The surface covered by the binder was a patchwork of helix, strand and loop, with exposed phenylalanines and other nonpolar side chains lying among charged ones. It belonged to a nuclear transport factor 2 family protein from Actinomycetes, and the binder was a 65-residue miniprotein that laid two helices against it.

Target sequence: MTHPAADRLADAINRHDLDALTACFAPGYATTFPAHPSRSFTGRDQVRSNWEKLFAAFPDIKATVTGVARTDDGVWAEWEFDGSGPDGARFHQRGVIVMVVEGELIARTRFYMEPVDAPQP

Starting binder: QSAADRFVEALKLFVKLLQELREIFEENEEDGADLEELRRMQQRVLQEFISYLMFHGDEEEEEEQ

All structures and binding outcomes here came from computational prediction, and none was measured. Each variant was built on the best design so far, called the reference, and compared with it. Mutations were always in the binder.

## Variant 1

Gln47 to Asn, in the second helix, was predicted to be neutral. Gln47 had hydrogen-bonded to target Gln93 and rested against target Pro115. Asn, the same amide on a shorter stalk, kept the proline contact but lost the bond, apparently at little cost. The starting design remained the reference.

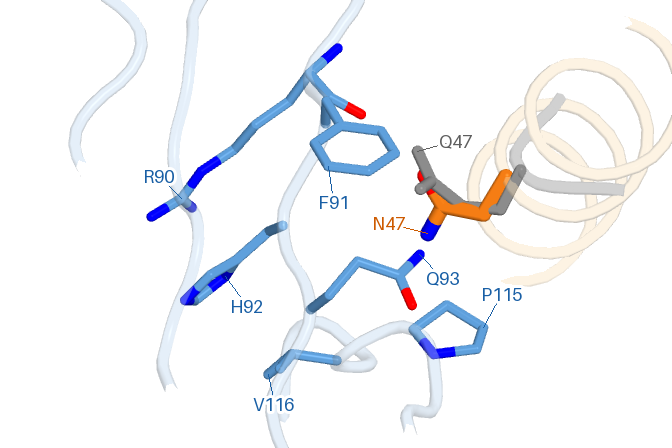
Gln47 to Asn near target Gln93 and Pro115, with the old side chain in gray, the new one in orange and target residues in blue. Throughout, dashed lines are the polar contacts of just the one model drawn; the text follows the consensus of the predictions, so the two can differ.

## Variant 2

Arg40 to Tyr, Gln47 to Val and Phe55 to Trp together gave a predicted loss. Tyr40 lay against target Asp117, whereas the arginine had only grazed the target's tail. Val47 still met target Pro115 but could not hydrogen-bond to Gln93. Trp55 kept the contacts with target Phe33, Arg39 and Phe41 and added Asn50. The extra packing did not pay off, and the set was dropped with no single cause identified.

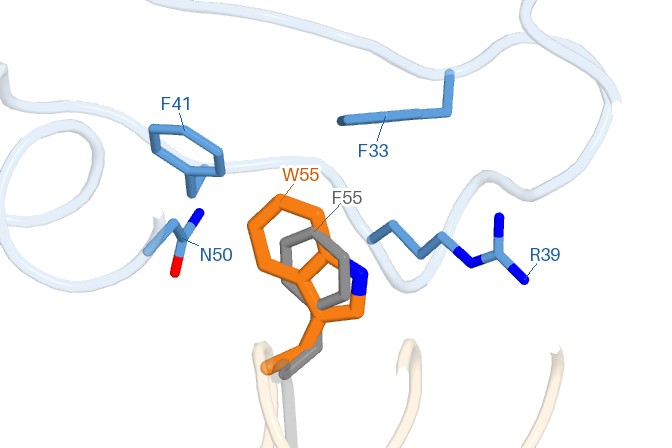
Phe55 to Trp beside target Phe33, Arg39, Phe41 and Asn50.

## Variant 3

For Phe7 to Met, Glu48 to Arg and Phe55 to Ile, the predicted loss was large. The variant could not be placed reliably on the target, so only the old contacts offered clues. Phe7, in the first helix, had covered target Lys53 and Ala57, and Glu48 had formed a salt bridge with target Arg39. Facing that arginine with another was plausibly repulsive, though two aromatic rings were removed as well. The reference stood.

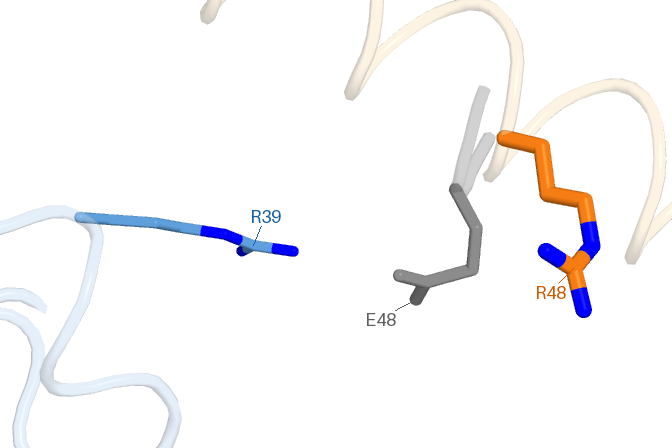
Glu48 to Arg near target Arg39, with the variant overlaid on the reference pose.

## Variant 4

Ala4 to Pro, Gln47 to Asn and Met54 to Leu were predicted to be beneficial, and became the new reference. Pro4, near the start of the first helix where proline is easily accommodated, touched target Glu52 but no longer Lys53. Binder Leu54 packed against target Asn50, Lys53 and Leu54, without the backbone hydrogen bond Met54 had made to Lys53.

This time Asn47 bonded to target Gln93 and to the backbone of Arg90 and His92, while binder Gln43 also reached the Arg90 backbone. Amides suit exposed strand backbone because they both donate and accept hydrogen bonds. Since Asn47 alone had been neutral, the gain presumably involved its companions.

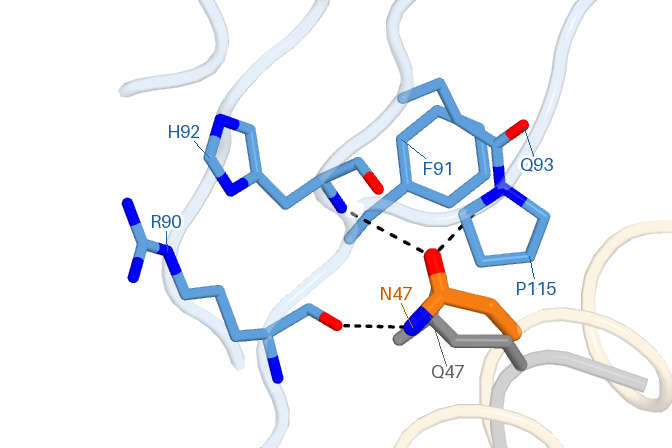
Gln47 to Asn beside target Arg90, His92, Gln93 and Pro115.

## Variant 5

Gln43 to Leu, in the second helix, was predicted to be deleterious. The hydrogen bond to the backbone of target Arg90 gave way to a contact with target Ala118. Leucine may have been too much nonpolar bulk for this polar spot, with no bond to compensate. Gln43 stayed.

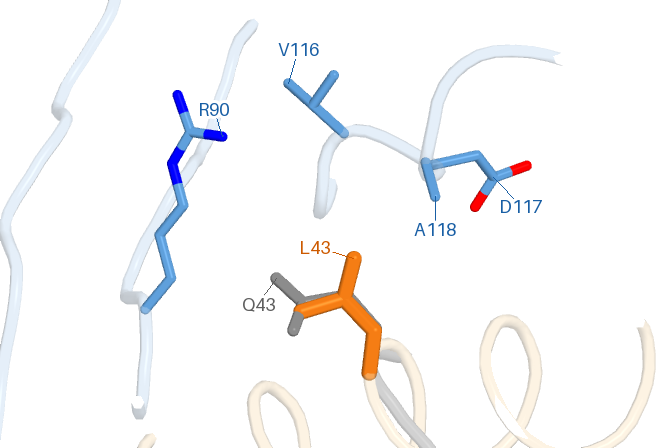
Gln43 to Leu near target Arg90, Asp117 and Ala118.

## Variant 6

Arg40 to Tyr, by itself, was predicted to be neutral. Arg40 had only brushed target Ala118, whereas the tyrosine packed against Asp117 and Ala118 and hydrogen-bonded to the aspartate. Why these additions brought no gain was not evident from the contacts, and the reference kept its arginine.

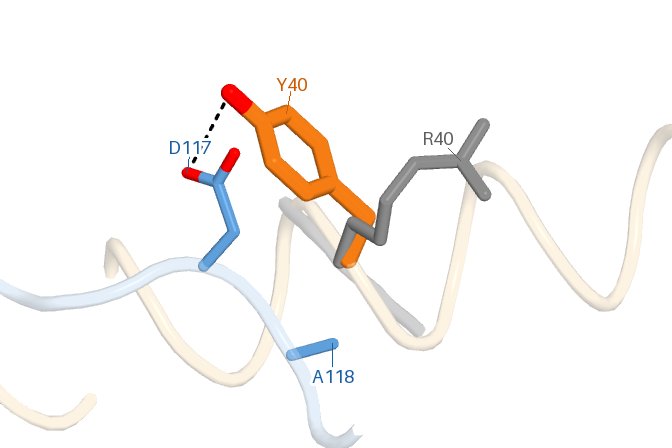
Arg40 to Tyr beside target Asp117 and Ala118.

## Variant 7

A predicted loss followed Lys12 to Asp, Gln43 to Glu and Leu53 to Met. Lys12 had rested on target Pro86, but Asp12 put a negative charge close to target Asp87. Glu43, unable to donate a hydrogen bond, lost the Arg90 backbone and merely skimmed target Asp117 and Ala118. Binder Asn47 lost its bonds to the target backbone too, while position 53 stayed marginal. Adding acids near target aspartates was a likely problem, and none of these mutations was kept.

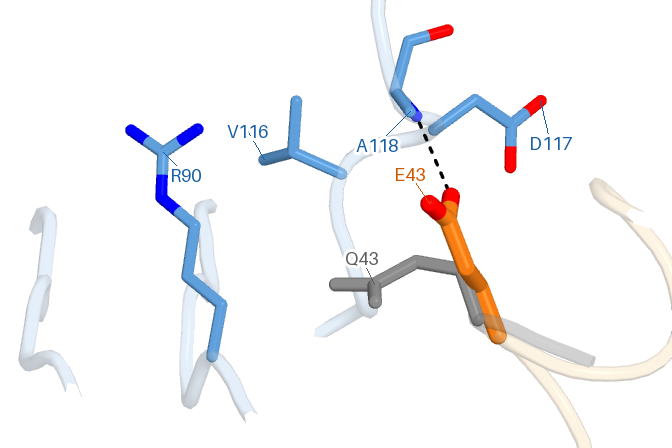
Gln43 to Glu near target Arg90, Asp117 and Ala118.

## Variant 8

Leu11 to Lys, Glu36 to Asp and Phe55 to Ile were predicted to be strongly deleterious, leaving no dependable model of the complex. Leu11 had sat against target Phe58 and Pro86, a nonpolar spot that would probably be unfriendly to a charge. Glu36 had scarcely reached target Pro121. Ile55 replaced a ring with a branched side chain less suited to helices. Their shares could not be separated, and the reference was unchanged.

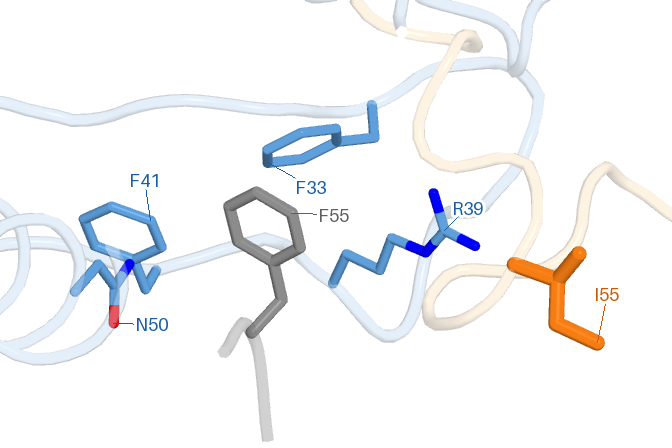
Phe55 to Ile near target Phe33, Arg39 and Phe41, shown on the reference pose.

## Variant 9

Ala10 to Leu, in the first helix, produced a predicted gain and was carried forward. Neither side chain made a lasting contact with the target, so the interface did not explain it. One possibility was that leucine improved packing within the binder and steadied the helices.

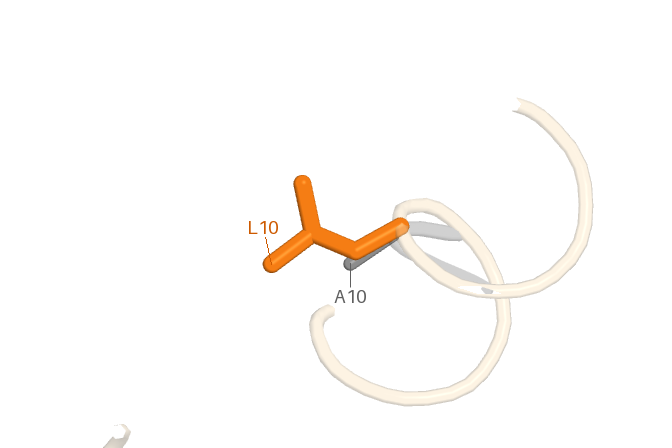
Ala10 to Leu, with no target residue near enough to be drawn.

## Variant 10

Leu11 to Val, Lys16 to Arg and Glu26 to Arg were predicted to be neutral as a group. The smaller Val11 held on to target Pro86 but not Phe58. Arg16 just reached target Asp87, and position 26 stayed clear of the interface. Binder Gln43 moved its hydrogen bond from the backbone of target Arg90 to that of Val116. A smaller nonpolar residue at 11 thus seemed tolerable in this company, but the reference was retained.

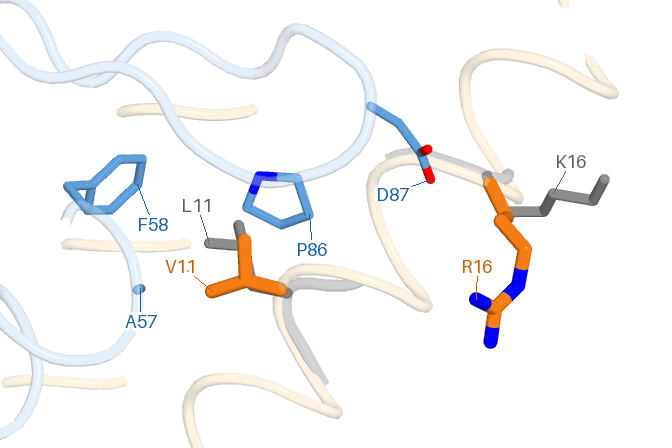
Leu11 to Val and Lys16 to Arg near target Phe58, Pro86 and Asp87.

## Variant 11

Phe7 to His, Val8 to Pro and Phe55 to Trp brought a large predicted loss, and no trustworthy bound arrangement emerged. Phe7 and Val8 had together covered target Lys53, Ala56 and Ala57. Histidine made that patch more polar, and a proline this far into the helix would be expected to disrupt it. Trp55 had still allowed a complex in variant 2, which cast more suspicion on the first helix. The set was discarded.

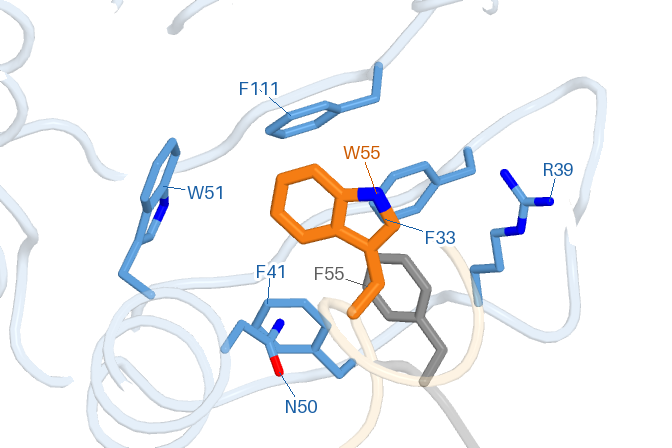
Phe55 to Trp among target Phe33, Arg39, Phe41 and Asn50, superimposed on the reference pose.

## Variant 12

Trimming Arg40 to Ala was predicted to be deleterious. In the current reference the arginine packed against target Ala118, which alanine could hardly reach. Given that tyrosine had been tolerated, side-chain size probably mattered more here than positive charge. Arg40 stayed.

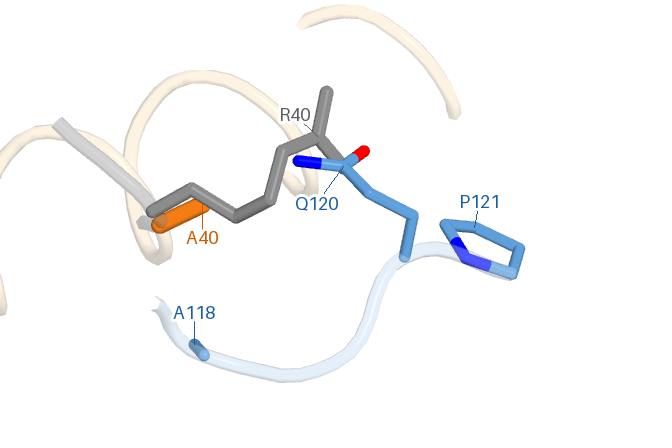
Arg40 to Ala near target Ala118, Gln120 and Pro121.

## Variant 13

Phe55 to Gln left predicted binding about the same. Glutamine kept the contact with target Phe41 but gave up Phe33 and Arg39, while binder Leu54 gained a backbone hydrogen bond to target Lys53. Despite its broad contacts, the ring therefore appeared dispensable, a warning against blaming its removal for earlier losses. The reference kept Phe55.

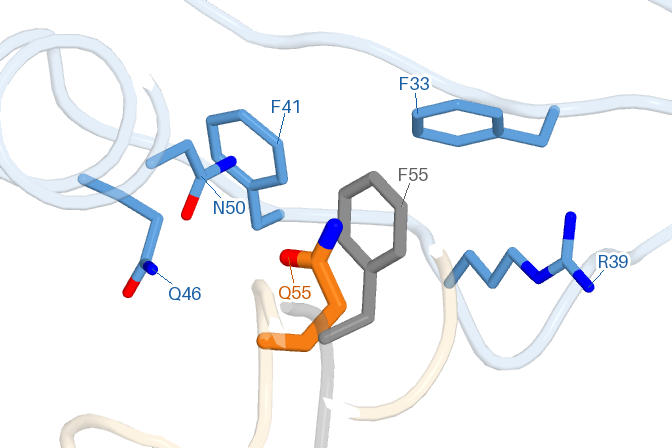
Phe55 to Gln beside target Phe33, Arg39 and Phe41.

## Variant 14

Combining Leu11 to Phe, Glu48 to Asp and Leu54 to Arg was predicted to be highly deleterious. With no credible complex to inspect, the causes were conjectural. Phe11 may have crowded target Phe58 and Pro86, and Asp48 may have been too short to bridge to target Arg39. Arg54 put a positive charge where leucine had packed against target Lys53 and Leu54. Nothing was carried forward.

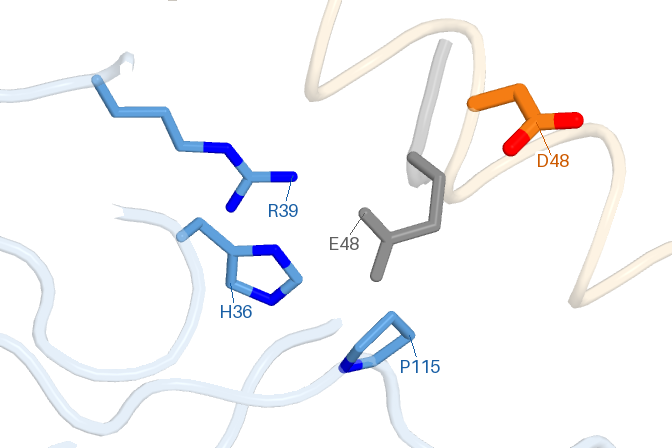
Glu48 to Asp near target His36, Arg39 and Pro115, placed on the reference pose.

## Variant 15

Phe7 to Trp, Glu36 to Arg and Asp58 to Gly also gave a large predicted loss, with no reliable placement on the target. Tryptophan may have been too bulky against target Lys53 and Ala57. Glycine removed the salt bridge from the binder's loop to that same lysine, and Arg36 reversed a charge beside target Pro121. Any of these could have contributed, and the reference stood.

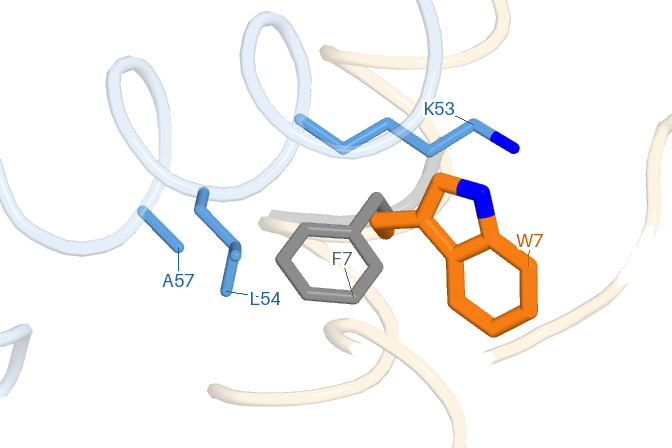
Phe7 to Trp near target Lys53, Leu54 and Ala57.

## Variant 16

Val15 to Ala, in the first helix, came out as a predicted loss. Both side chains only skimmed target Pro86, Asp87 and Ala89, although binder Asn47 lost a contact with target Phe91. That hinted at a small shift in how the binder sat, but the local contacts explained little. Val15 was retained.

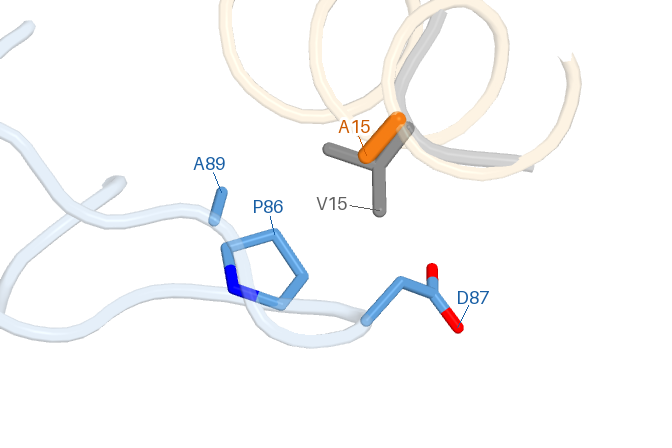
Val15 to Ala near target Pro86, Asp87 and Ala89.

## Variant 17

Val8 to Ile, Arg44 to Met and Phe55 to Ser were predicted to be deleterious and were not adopted. Ile8 covered target Ala56 and Ala57 as valine had. Met44 kept the contact with target Pro115 but forfeited a salt bridge to Glu114, and Ser55 touched only target Arg39. Binder Asn47 also left target Phe91. New contacts from binder Val15 to target Asp87 and from binder Asp58 to target Ser49 apparently did not make up the difference.

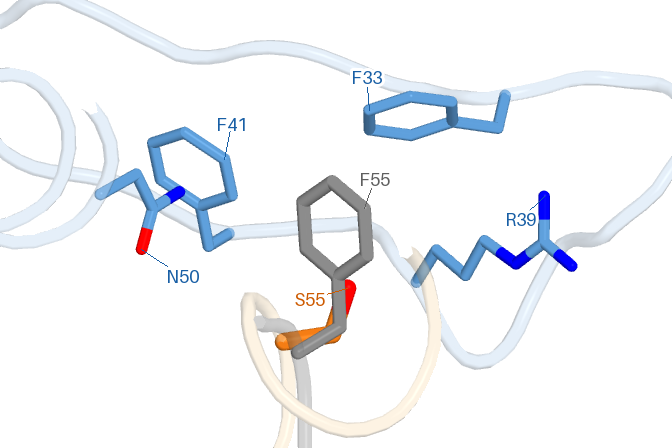
Phe55 to Ser near target Phe33, Arg39 and Phe41.

## Variant 18

Val15 to Ala, Gln43 to Ala and Ser51 to Met yielded a predicted gain and became the reference. Ala15 now packed against target Asp87, and Ala43 against target Asp117. Met51 lay against target Arg39, which serine had hardly touched; methionine's flexible chain suits the nonpolar stem of an arginine. Binder Leu11 picked up target Ala89, binder Arg40 met target Asp117, and binder Leu54 bonded through the backbone to target Lys53.

Gln43's bond to the target backbone disappeared, as did Asn47's backbone bonds and its contact with target Phe91, so these were evidently not essential. Because Ala15 alone had been deleterious, the gain presumably depended on Ala43, Met51 or the combination.

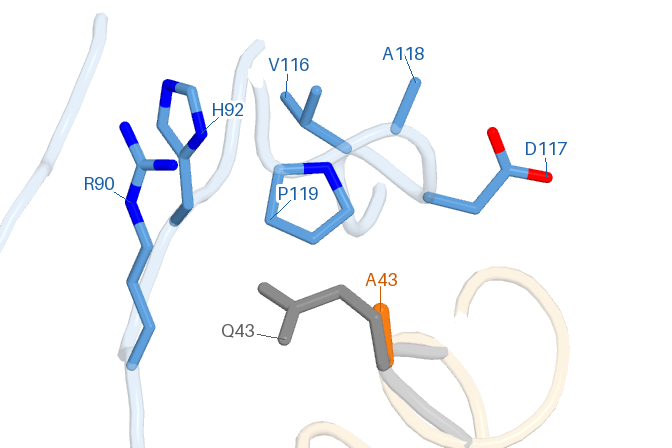
Gln43 to Ala near target Arg90, Asp117 and Ala118.

## What the target wanted

Variant 18 was the best design, with a confidently modelled interface and a large predicted gain over the start. It carried Pro4, Leu10, Ala15, Ala43, Asn47, Met51 and Leu54.

Final binder: QSAPDRFVELLKLFAKLLQELREIFEENEEDGADLEELRRMQARVLNEFIMYLLFHGDEEEEEEQ

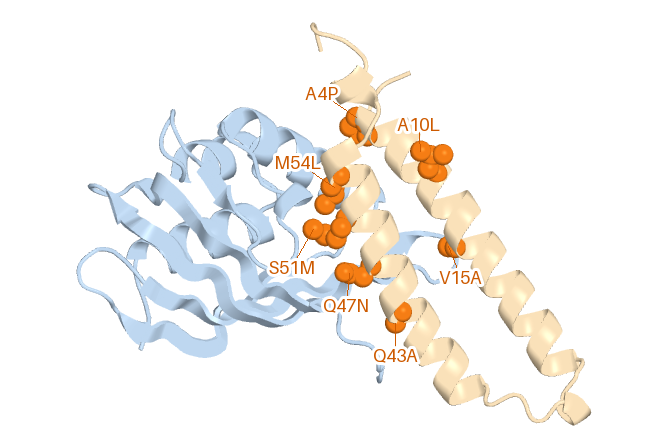
The final complex, with the target in pale blue, the binder in pale orange and side chains that differ from the start as orange spheres.

The predictions favored a nonpolar core of binder residues: Phe7 and Val8 over target Ala56, Ala57 and Lys53, Leu11 and Ile50 against target Phe58, Leu46 on target Ala89, and Leu54 against target Leu54. Every variant that changed Phe7 suffered a large predicted loss, though always alongside other mutations. Phe55 covered target Phe33 and Phe41 but tolerated glutamine, and Leu10 helped without touching the target.

Around that core, the favored design matched the target's charges, with binder Glu48 paired to target Arg39 and binder Arg44 to target Asp117. It had an amide at 47 for target Gln93, a large side chain at 40 and methionine at 51. Alanines at 15 and 43 were favored only as a set with that methionine.

The predictions argued against leucine at 43 and alanine at 40. Less certainly, since the mutations came in groups, they also disfavored acids near target Asp87 and Asp117, a positive charge at 48, charged residues at 11 or 54, and proline well inside the first helix.